The target was an archaeal protein adenylyltransferase.

Target sequence: MNKRKIAEKFSKSLDYPGIERVILFGSVARREDKEDSDIDLLIISANKIEAKNEVMRKVTDVLLETGIYVSAKVISPDEFERLQNTHFISQVKKEGVPIG

Starting nanobody, numbered sequentially along the chain: QVQLVESGGGLVQAGGSLRLSCAASGRTSSIELVGWFRQAQGKEREFVATIRWSDGSTYYTNSVKGRFTISRDDATNTVYLQMNSLKPEDTAIYYCAAASPDYDFGFMSHGFFGYWGQGTQVTVSS

The predicted pose of the binder on its target:
Amino acid sequence: MNKRKIAEKFSKSLDYPGIERVILFGSVARREDKEDSDIDLLIISANKIEAKNEVMRKVTDVLLETGIYVSAKVISPDEFERLQNTHFISQVKKEGVPIG
Amino acid sequence: QVQLVESGGGLVQAGGSLRLSCAASGRTSSIELVGWFRQAQGKEREFVATIRWSDGSTYYTNSVKGRFTISRDDATNTVYLQMNSLKPEDTAIYYCAAASPDYDFGFMSHGFFGYWGQGTQVTVSS
Repeated sequence: MNKRKIAEKFSKSLDYPGIERVILFGSVARREDKEDSDIDLLIISANKIEAKNEVMRKVTDVLLETGIYVSAKVISPDEFERLQNTHFISQVKKEGVPIG
Repeated sequence: QVQLVESGGGLVQAGGSLRLSCAASGRTSSIELVGWFRQAQGKEREFVATIRWSDGSTYYTNSVKGRFTISRDDATNTVYLQMNSLKPEDTAIYYCAAASPDYDFGFMSHGFFGYWGQGTQVTVSS
């Protein structure tokens, strides 16, 4: 199964309704991923603690089931706006693919 | 907070063995996963092995399966990586990392593995 589809399945599996956006970025988004590449996600939620708990559970499940690491970062909408001029967020805005 | 200190790296001949240790201290009761990652010169950091604290479930990347064993000692909050049948391609800096839902996002690498050791060099000569 390709990593783009794994990322989409991961995003759909998140049960916490406070997750507002899931953005795929990095080598998978650029279609440059290798067998050993991580899946990079940026997840936006105003309720970071609850979102982090749900995401952590799903990252663990995928890692133990498949060996693929979903490198998920959870930030608030306010953090997303405040950090928008950083190299990291600029790259996410350029290459990111909304998947949830 | 959680602090992680690796030890046990060094120089070893191909076919040899090393055991890496990762001692965890601080608020260790919230740790969900402990893992080993490695980074070879000129390459991205890659996953090696992980153990789930709650039930001892393990997973290994294919290139180390059968050769490396991750284990833990609950009494000392220490995780080990036993590396057997070492190959030159195993040469890398090895990092211990811990994943916890208590980790507050403060920097933008490796997701929920938010606590990292300083790294220990493993060099396998041919």

All structures and binding effects described here came from computation rather than measurement.

The first round modified the binder through an edit of tyrosine 59 to glutamine, in CDR2, and its predicted affinity rose sharply. The starting nanobody could not be placed reliably on the target. With Gln59 it adopted a defined position, the new side chain lying against target Leu63, Leu64, Thr66 and Gly67 and hydrogen bonding to the backbone of Leu64 and Glu65. A slender amide probably suited this helix end, where backbone carbonyls are typically exposed. The variant became the working design.

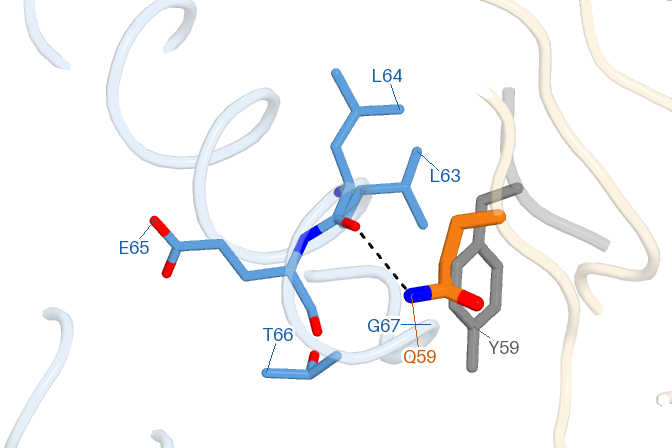
Tyrosine 59 to glutamine beside target Leu63 to Gly67, with the old side chain gray, the new one orange and target residues blue. Dashes in these pictures mark polar contacts in a single prediction; the text counts only contacts that most of the models share.

Put simply, changing phenylalanine 113 to serine in CDR3 was predicted to make the binder hold the target far less tightly. Phe113 had rested on target Leu63 and Tyr69, and with serine there was no longer a dependable binding orientation. A small polar side chain presumably could not cover that hydrophobic patch, and phenylalanine was retained.

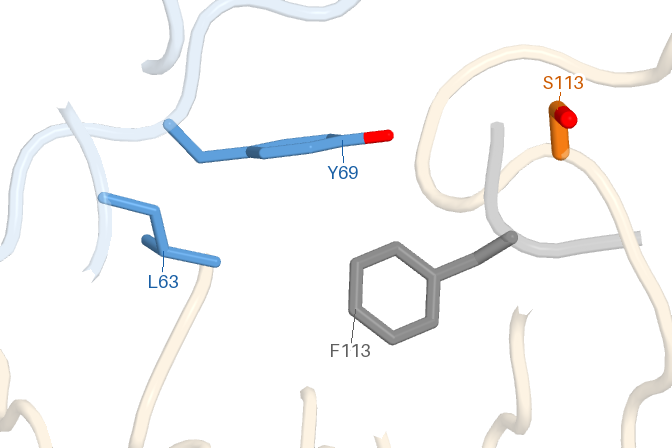
Phenylalanine 113 to serine, overlaid on the earlier design's pose, with target Leu63 and Tyr69.

The predicted effect of histidine 110 to phenylalanine, also in CDR3, was about neutral. The edit removed a hydrogen bond to target Asp38 but preserved both the packing against Tyr69 and a backbone hydrogen bond to it. Either ring apparently served here, and the bond to Asp38 seemed dispensable. The working design kept histidine.

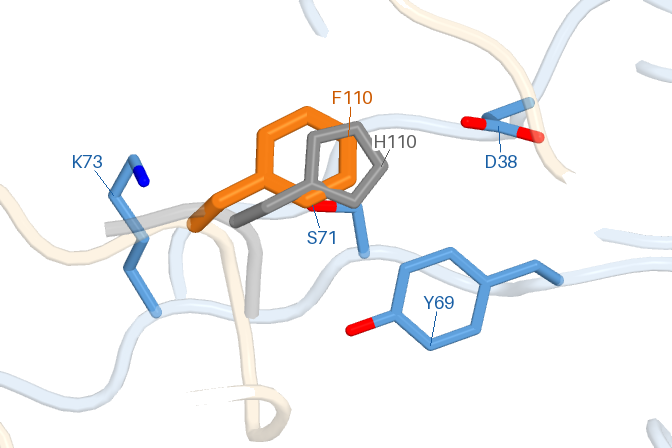
Histidine 110 to phenylalanine, with target Asp38, Tyr69, Ser71 and Lys73.

Against the working design, the phenylalanine 113 to tryptophan variant lost heavily on predicted affinity. Tryptophan still lay against target Tyr69 and added a hydrogen bond to it, but no longer engaged Leu63. Binder Glu44 also lost its salt bridge with target Arg30, and binder His110 its bond to Asp38. With both serine and tryptophan rejected, the site appeared to need a ring sized to fit Leu63 and Tyr69 together.

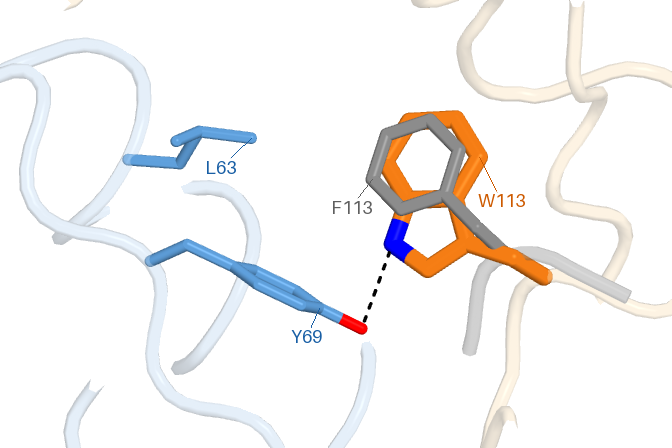
Phenylalanine 113 to tryptophan, with target Leu63 and Tyr69.

Taken together, threonine 50 to tyrosine in CDR2 and phenylalanine 107 to tyrosine in CDR3 appeared to disfavor binding in the model. Both positions kept their target partners, Leu63 for residue 50 and Ile75, Leu83 and Phe88 for residue 107. Elsewhere, binder Glu32 and Arg52 gained contact with target Thr60, while framework residues Phe37 and Glu44 separated from target Tyr69 and Arg30, respectively. This suggested a shift of the binder that could not be assigned to either edit, and neither was kept.

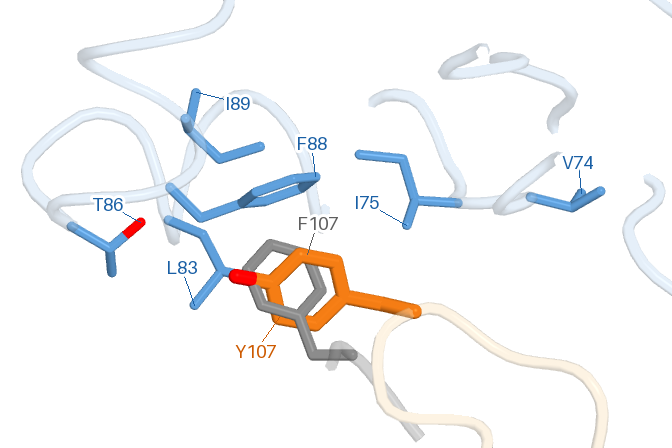
Phenylalanine 107 to tyrosine, with target Val74, Ile75, Leu83, Thr86, Phe88 and Ile89.

The next variant, glycine 111 to methionine in CDR3, was a weaker predicted binder than the working design. Glycine had made a backbone hydrogen bond to Ser71 in a target strand, whereas methionine only grazed Ala72 and Lys73. Nearby, binder Ser109 and His110 lost their bonds to target Lys73 and Asp38. Adding a side chain probably kept the loop from lying close along the strand, and glycine stayed.

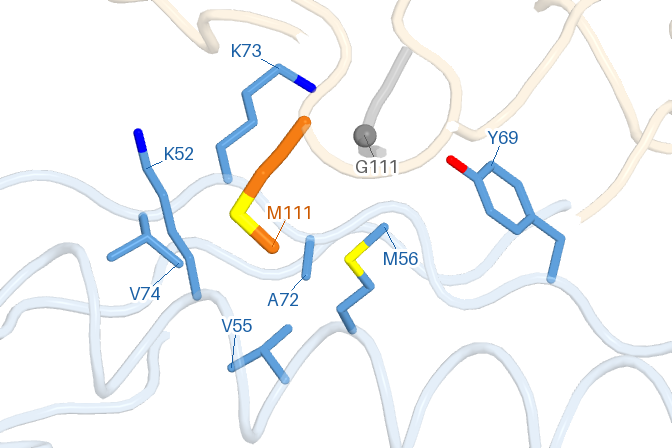
Glycine 111 to methionine, with target residues including Tyr69, Ala72 and Lys73.

The binder was next modified through leucine 33 to phenylalanine, in CDR1, and its predicted affinity fell steeply. The ring kept leucine's contact with target Thr60 and extended to Leu64. However, binder Arg52 left Leu64, and binder Gln59 lost its bond to the Glu65 backbone. Despite some new packing by CDR3, the added bulk seemed to displace CDR2 from the helix, and the edit was discarded.

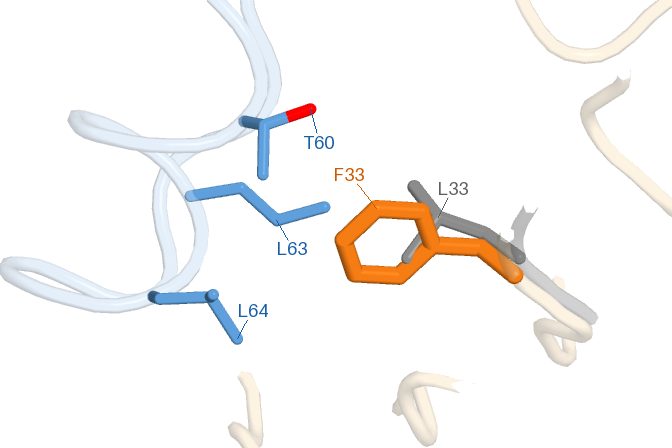
Leucine 33 to phenylalanine, with target Thr60, Leu63 and Leu64.

Pairing threonine 50 to isoleucine with serine 100 to aspartate, in CDR3, made the binder stick much less tightly in the prediction. Ile50 met target Leu63 as threonine had. Asp100 gave up serine's marginal contact with target Met56, and binder Phe112 drew away from target Val59. A charge beside this hydrophobic helix face may have been costly, but the edits were not tested separately. Both were dropped.

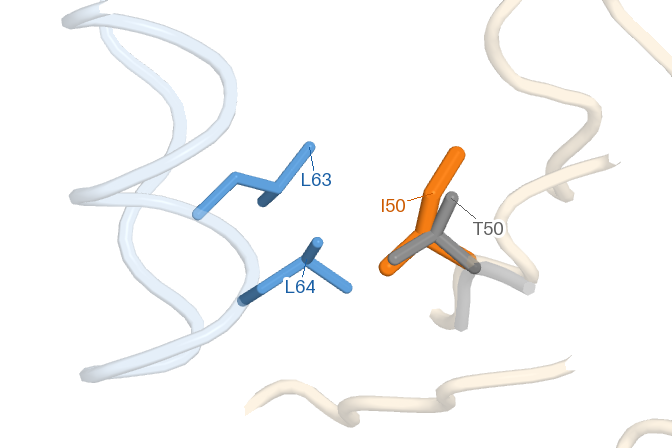
Threonine 50 to isoleucine, with target Leu63 and Leu64.

The effect of phenylalanine 112 to isoleucine in CDR3, judged against the working design, was a predicted improvement. Phenylalanine had spread over target Lys52, Val55, Met56 and Val59. Isoleucine touched only the latter two, while keeping the backbone hydrogen bond to Tyr69. Added contact therefore did not explain the gain, although a compact, branched side chain may have fitted the helix more comfortably. Ile112 joined Gln59 in the working design.

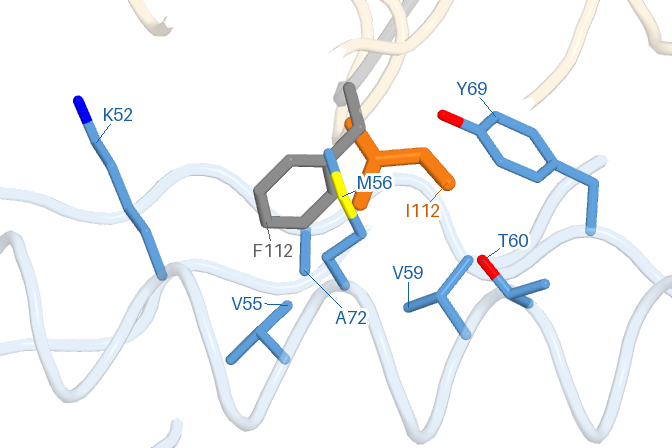
Phenylalanine 112 to isoleucine, with target residues including Lys52, Val55, Met56, Val59 and Tyr69.

A variant combining leucine 33 to valine with glycine 111 to glutamate lost to the working design by a wide margin on predicted affinity. Leu33 had packed against target Thr60 and Gly111 had bonded to Ser71, but the double variant had no reliable placement at all. The result was consistent with position 111 having little room for a side chain, though shortening residue 33 could also have contributed. Neither edit was adopted.

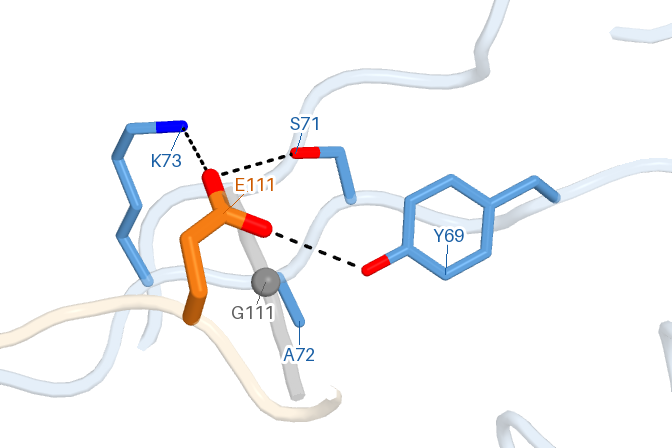
Glycine 111 to glutamate, with target Tyr69, Ser71, Ala72 and Lys73.

Taken on its own, tyrosine 103 to aspartate in CDR3 appeared to leave predicted binding about unchanged. Neither side chain made a persistent contact with the target, which probably explained why so different a residue was tolerated. Binder Ile112 picked up packing against target Tyr69 without evident benefit, and Tyr103 was retained.

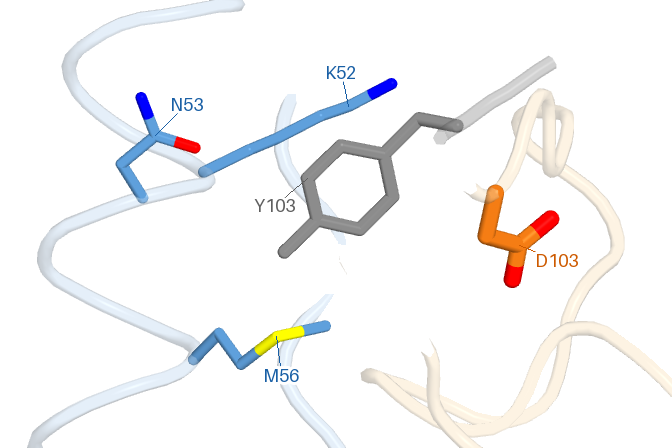
Tyrosine 103 to aspartate, with target Lys52, Asn53 and Met56.

The variant carrying glutamine 59 to tyrosine and, in CDR3, methionine 108 to asparagine was a far weaker predicted binder than the working design. Tyr59 lost contact with target Leu63 and bonded to the backbone of Thr66 instead of Leu64. Asn108 just brushed target Lys73, where methionine had made no lasting contact. Binder Arg52 gained a salt bridge with target Asp61, but framework residues Phe37 and Phe47 both left target Tyr69. The first round made Tyr59 the likelier cause, and both edits were rejected.

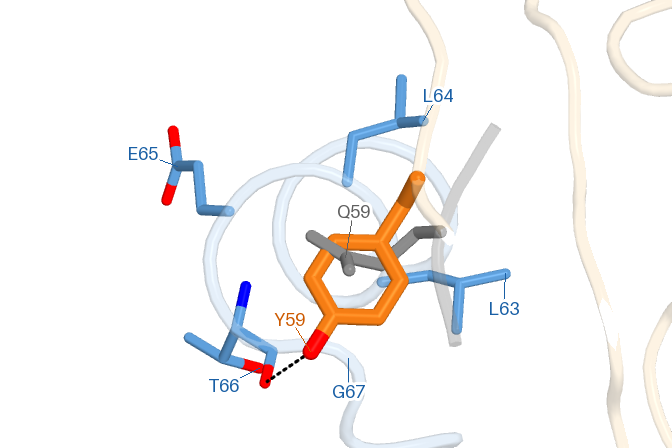
Glutamine 59 to tyrosine, with target Leu63, Leu64, Glu65, Thr66 and Gly67.

The following round modified the binder through phenylalanine 107 to lysine, and its predicted affinity held roughly steady. The ring had lain against target Ile75 and Phe88, whereas lysine found no stable partner. This hydrophobic contact apparently contributed little, however well matched it looked. The working design was unchanged.

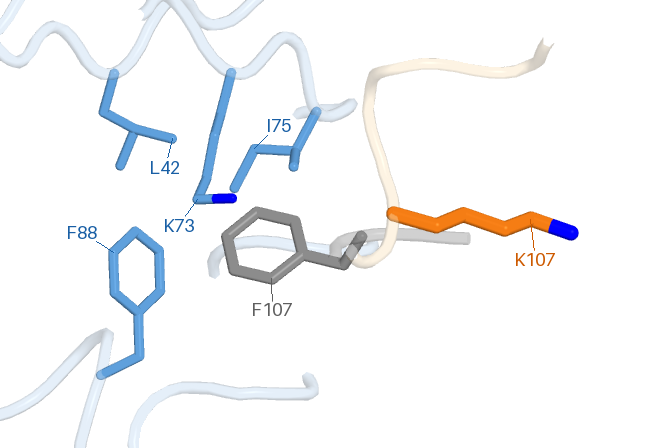
Phenylalanine 107 to lysine, with target Leu42, Lys73, Ile75 and Phe88.

Two CDR3 edits, serine 100 to valine and phenylalanine 105 to leucine, together made the binder grip the target more tightly in the model. Val100 only skimmed target Met56, as serine had, and Leu105 lightly touched Lys52, where phenylalanine had had no consistent partner. The clearer changes were indirect, as binder Ala99 settled against target Met56 and binder Ile112 against target Tyr69. The pair may have improved the seating of the loop, though neither edit could be credited alone. Both were carried forward.

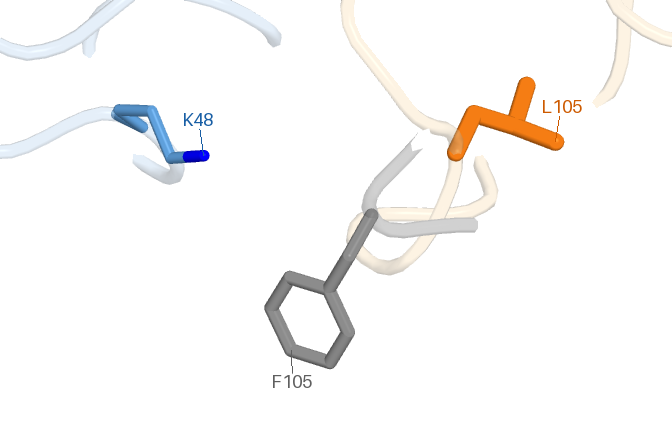
Phenylalanine 105 to leucine, with target Lys48.

The effect of isoleucine 112 to methionine, judged against this new working design, was a reduction in predicted binding. Methionine reproduced the packing on target Met56, Val59 and Tyr69 and the backbone hydrogen bond, but binder Ala99 lost its contact with Met56. The longer, more flexible side chain may have supported the loop less well, so isoleucine was kept.

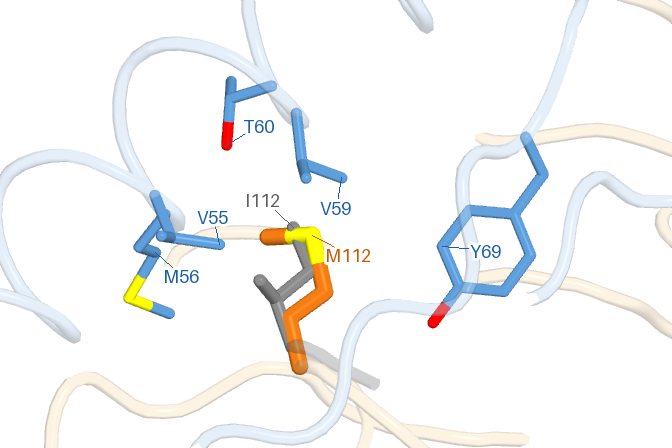
Isoleucine 112 to methionine, with target Val55, Met56, Val59, Thr60 and Tyr69.

Against the working design, a variant with arginine 52 to lysine in CDR2 and phenylalanine 107 to tyrosine roughly tied on predicted affinity. Lysine rested on target Leu64 as arginine had, and Tyr107 kept target Leu83 while exchanging Phe88 for Ile75. This tolerance hinted that Tyr50 had caused the loss in the fifth round, although the backgrounds differed. Neither edit was taken up.

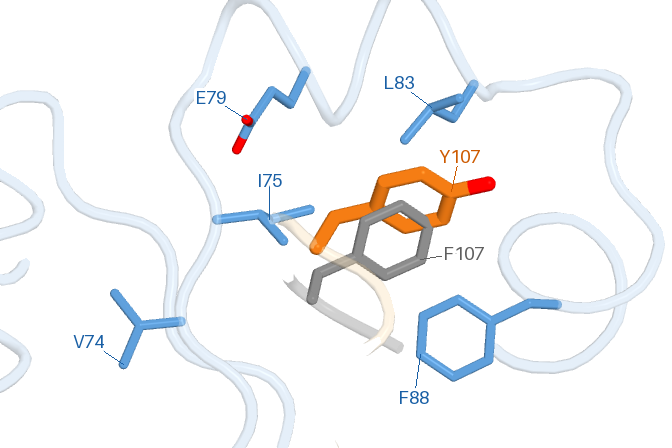
Phenylalanine 107 to tyrosine, with target Val74, Ile75, Glu79, Leu83 and Phe88.

Taken on its own, glutamine 59 to tyrosine appeared to disfavor predicted binding strongly. Tyrosine still reached target Leu63 and Leu64 but lost Thr66, Gly67 and the backbone hydrogen bond. Framework residues Arg38, Thr61 and Ser63 also lost their polar links to target Asp36. The glutamine, which was retained, thus seemed to position the binder well beyond its own contacts.

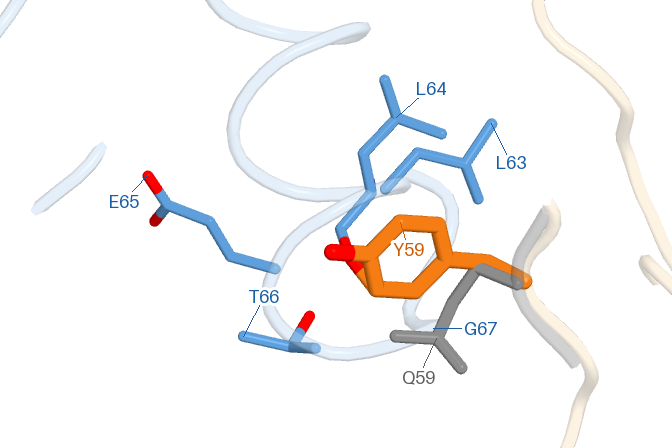
Glutamine 59 to tyrosine, shown with target Leu63 to Gly67.

The isoleucine 112 to phenylalanine variant was a weaker predicted binder than the working design. The ring regained target Lys52 and Val55 but stopped packing against Tyr69, and, as with methionine, binder Ala99 came away from target Met56. Shape seemed to matter more here than the extent of contact, and isoleucine remained.

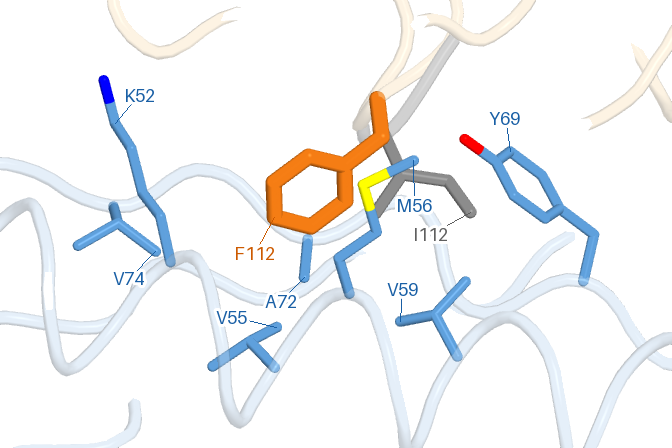
Isoleucine 112 to phenylalanine, with target residues including Lys52, Val55, Met56, Val59 and Tyr69.

The binder was then modified through serine 109 to alanine, in CDR3, and its predicted affinity stayed about level. A backbone hydrogen bond to target Lys73 gave way to a glancing contact, and binder His110 and Ile112 stopped packing against target Tyr69. The contacts did not explain why these losses cost so little. Serine was kept.

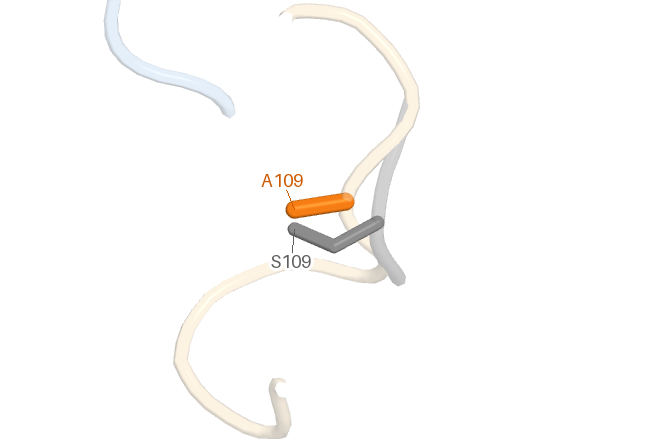
Serine 109 to alanine, with no target residue near enough to be drawn.

The best design overall carried tyrosine 59 to glutamine, serine 100 to valine, phenylalanine 105 to leucine and phenylalanine 112 to isoleucine. It had a confidently modelled interface and was predicted to bind far better than the starting nanobody.

Final sequence: QVQLVESGGGLVQAGGSLRLSCAASGRTSSIELVGWFRQAQGKEREFVATIRWSDGSTQYTNSVKGRFTISRDDATNTVYLQMNSLKPEDTAIYYCAAAVPDYDLGFMSHGIFGYWGQGTQVTVSS

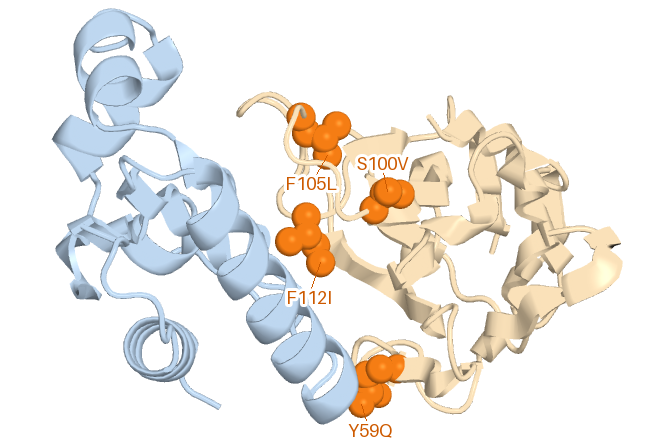
The whole final complex, with the target pale blue, the binder pale orange and side chains that differ from the start as orange spheres.

Overall, the predictions favored a binder fitted closely to the target's helical face from Met56 to Leu64 and the adjoining loop at Tyr69. On the binder, they favored glutamine at 59 to hydrogen bond with the helix end, phenylalanine at 113 to span target Leu63 and Tyr69, and compact, branched isoleucine at 112 against target Met56 and Val59. Glycine was preferred at 111, beside the target strand, as were leucine at 33 and the pair Val100 and Leu105. The framework supported this core, with Phe37 and Phe47 on target Tyr69 and salt bridges from Arg38 and Glu44 to target Asp36 and Arg30. Binder positions 103, 107, 109 and 110 tolerated the edits tried.

The predictions argued against tyrosine at 59, serine or tryptophan at 113, methionine or phenylalanine at 112, a long side chain at 111 and phenylalanine at 33. Replacing Thr50 also looked unfavorable, though it was tested only alongside other edits. Extra bulk that reached more of the target did not improve predicted binding when it unsettled neighboring contacts.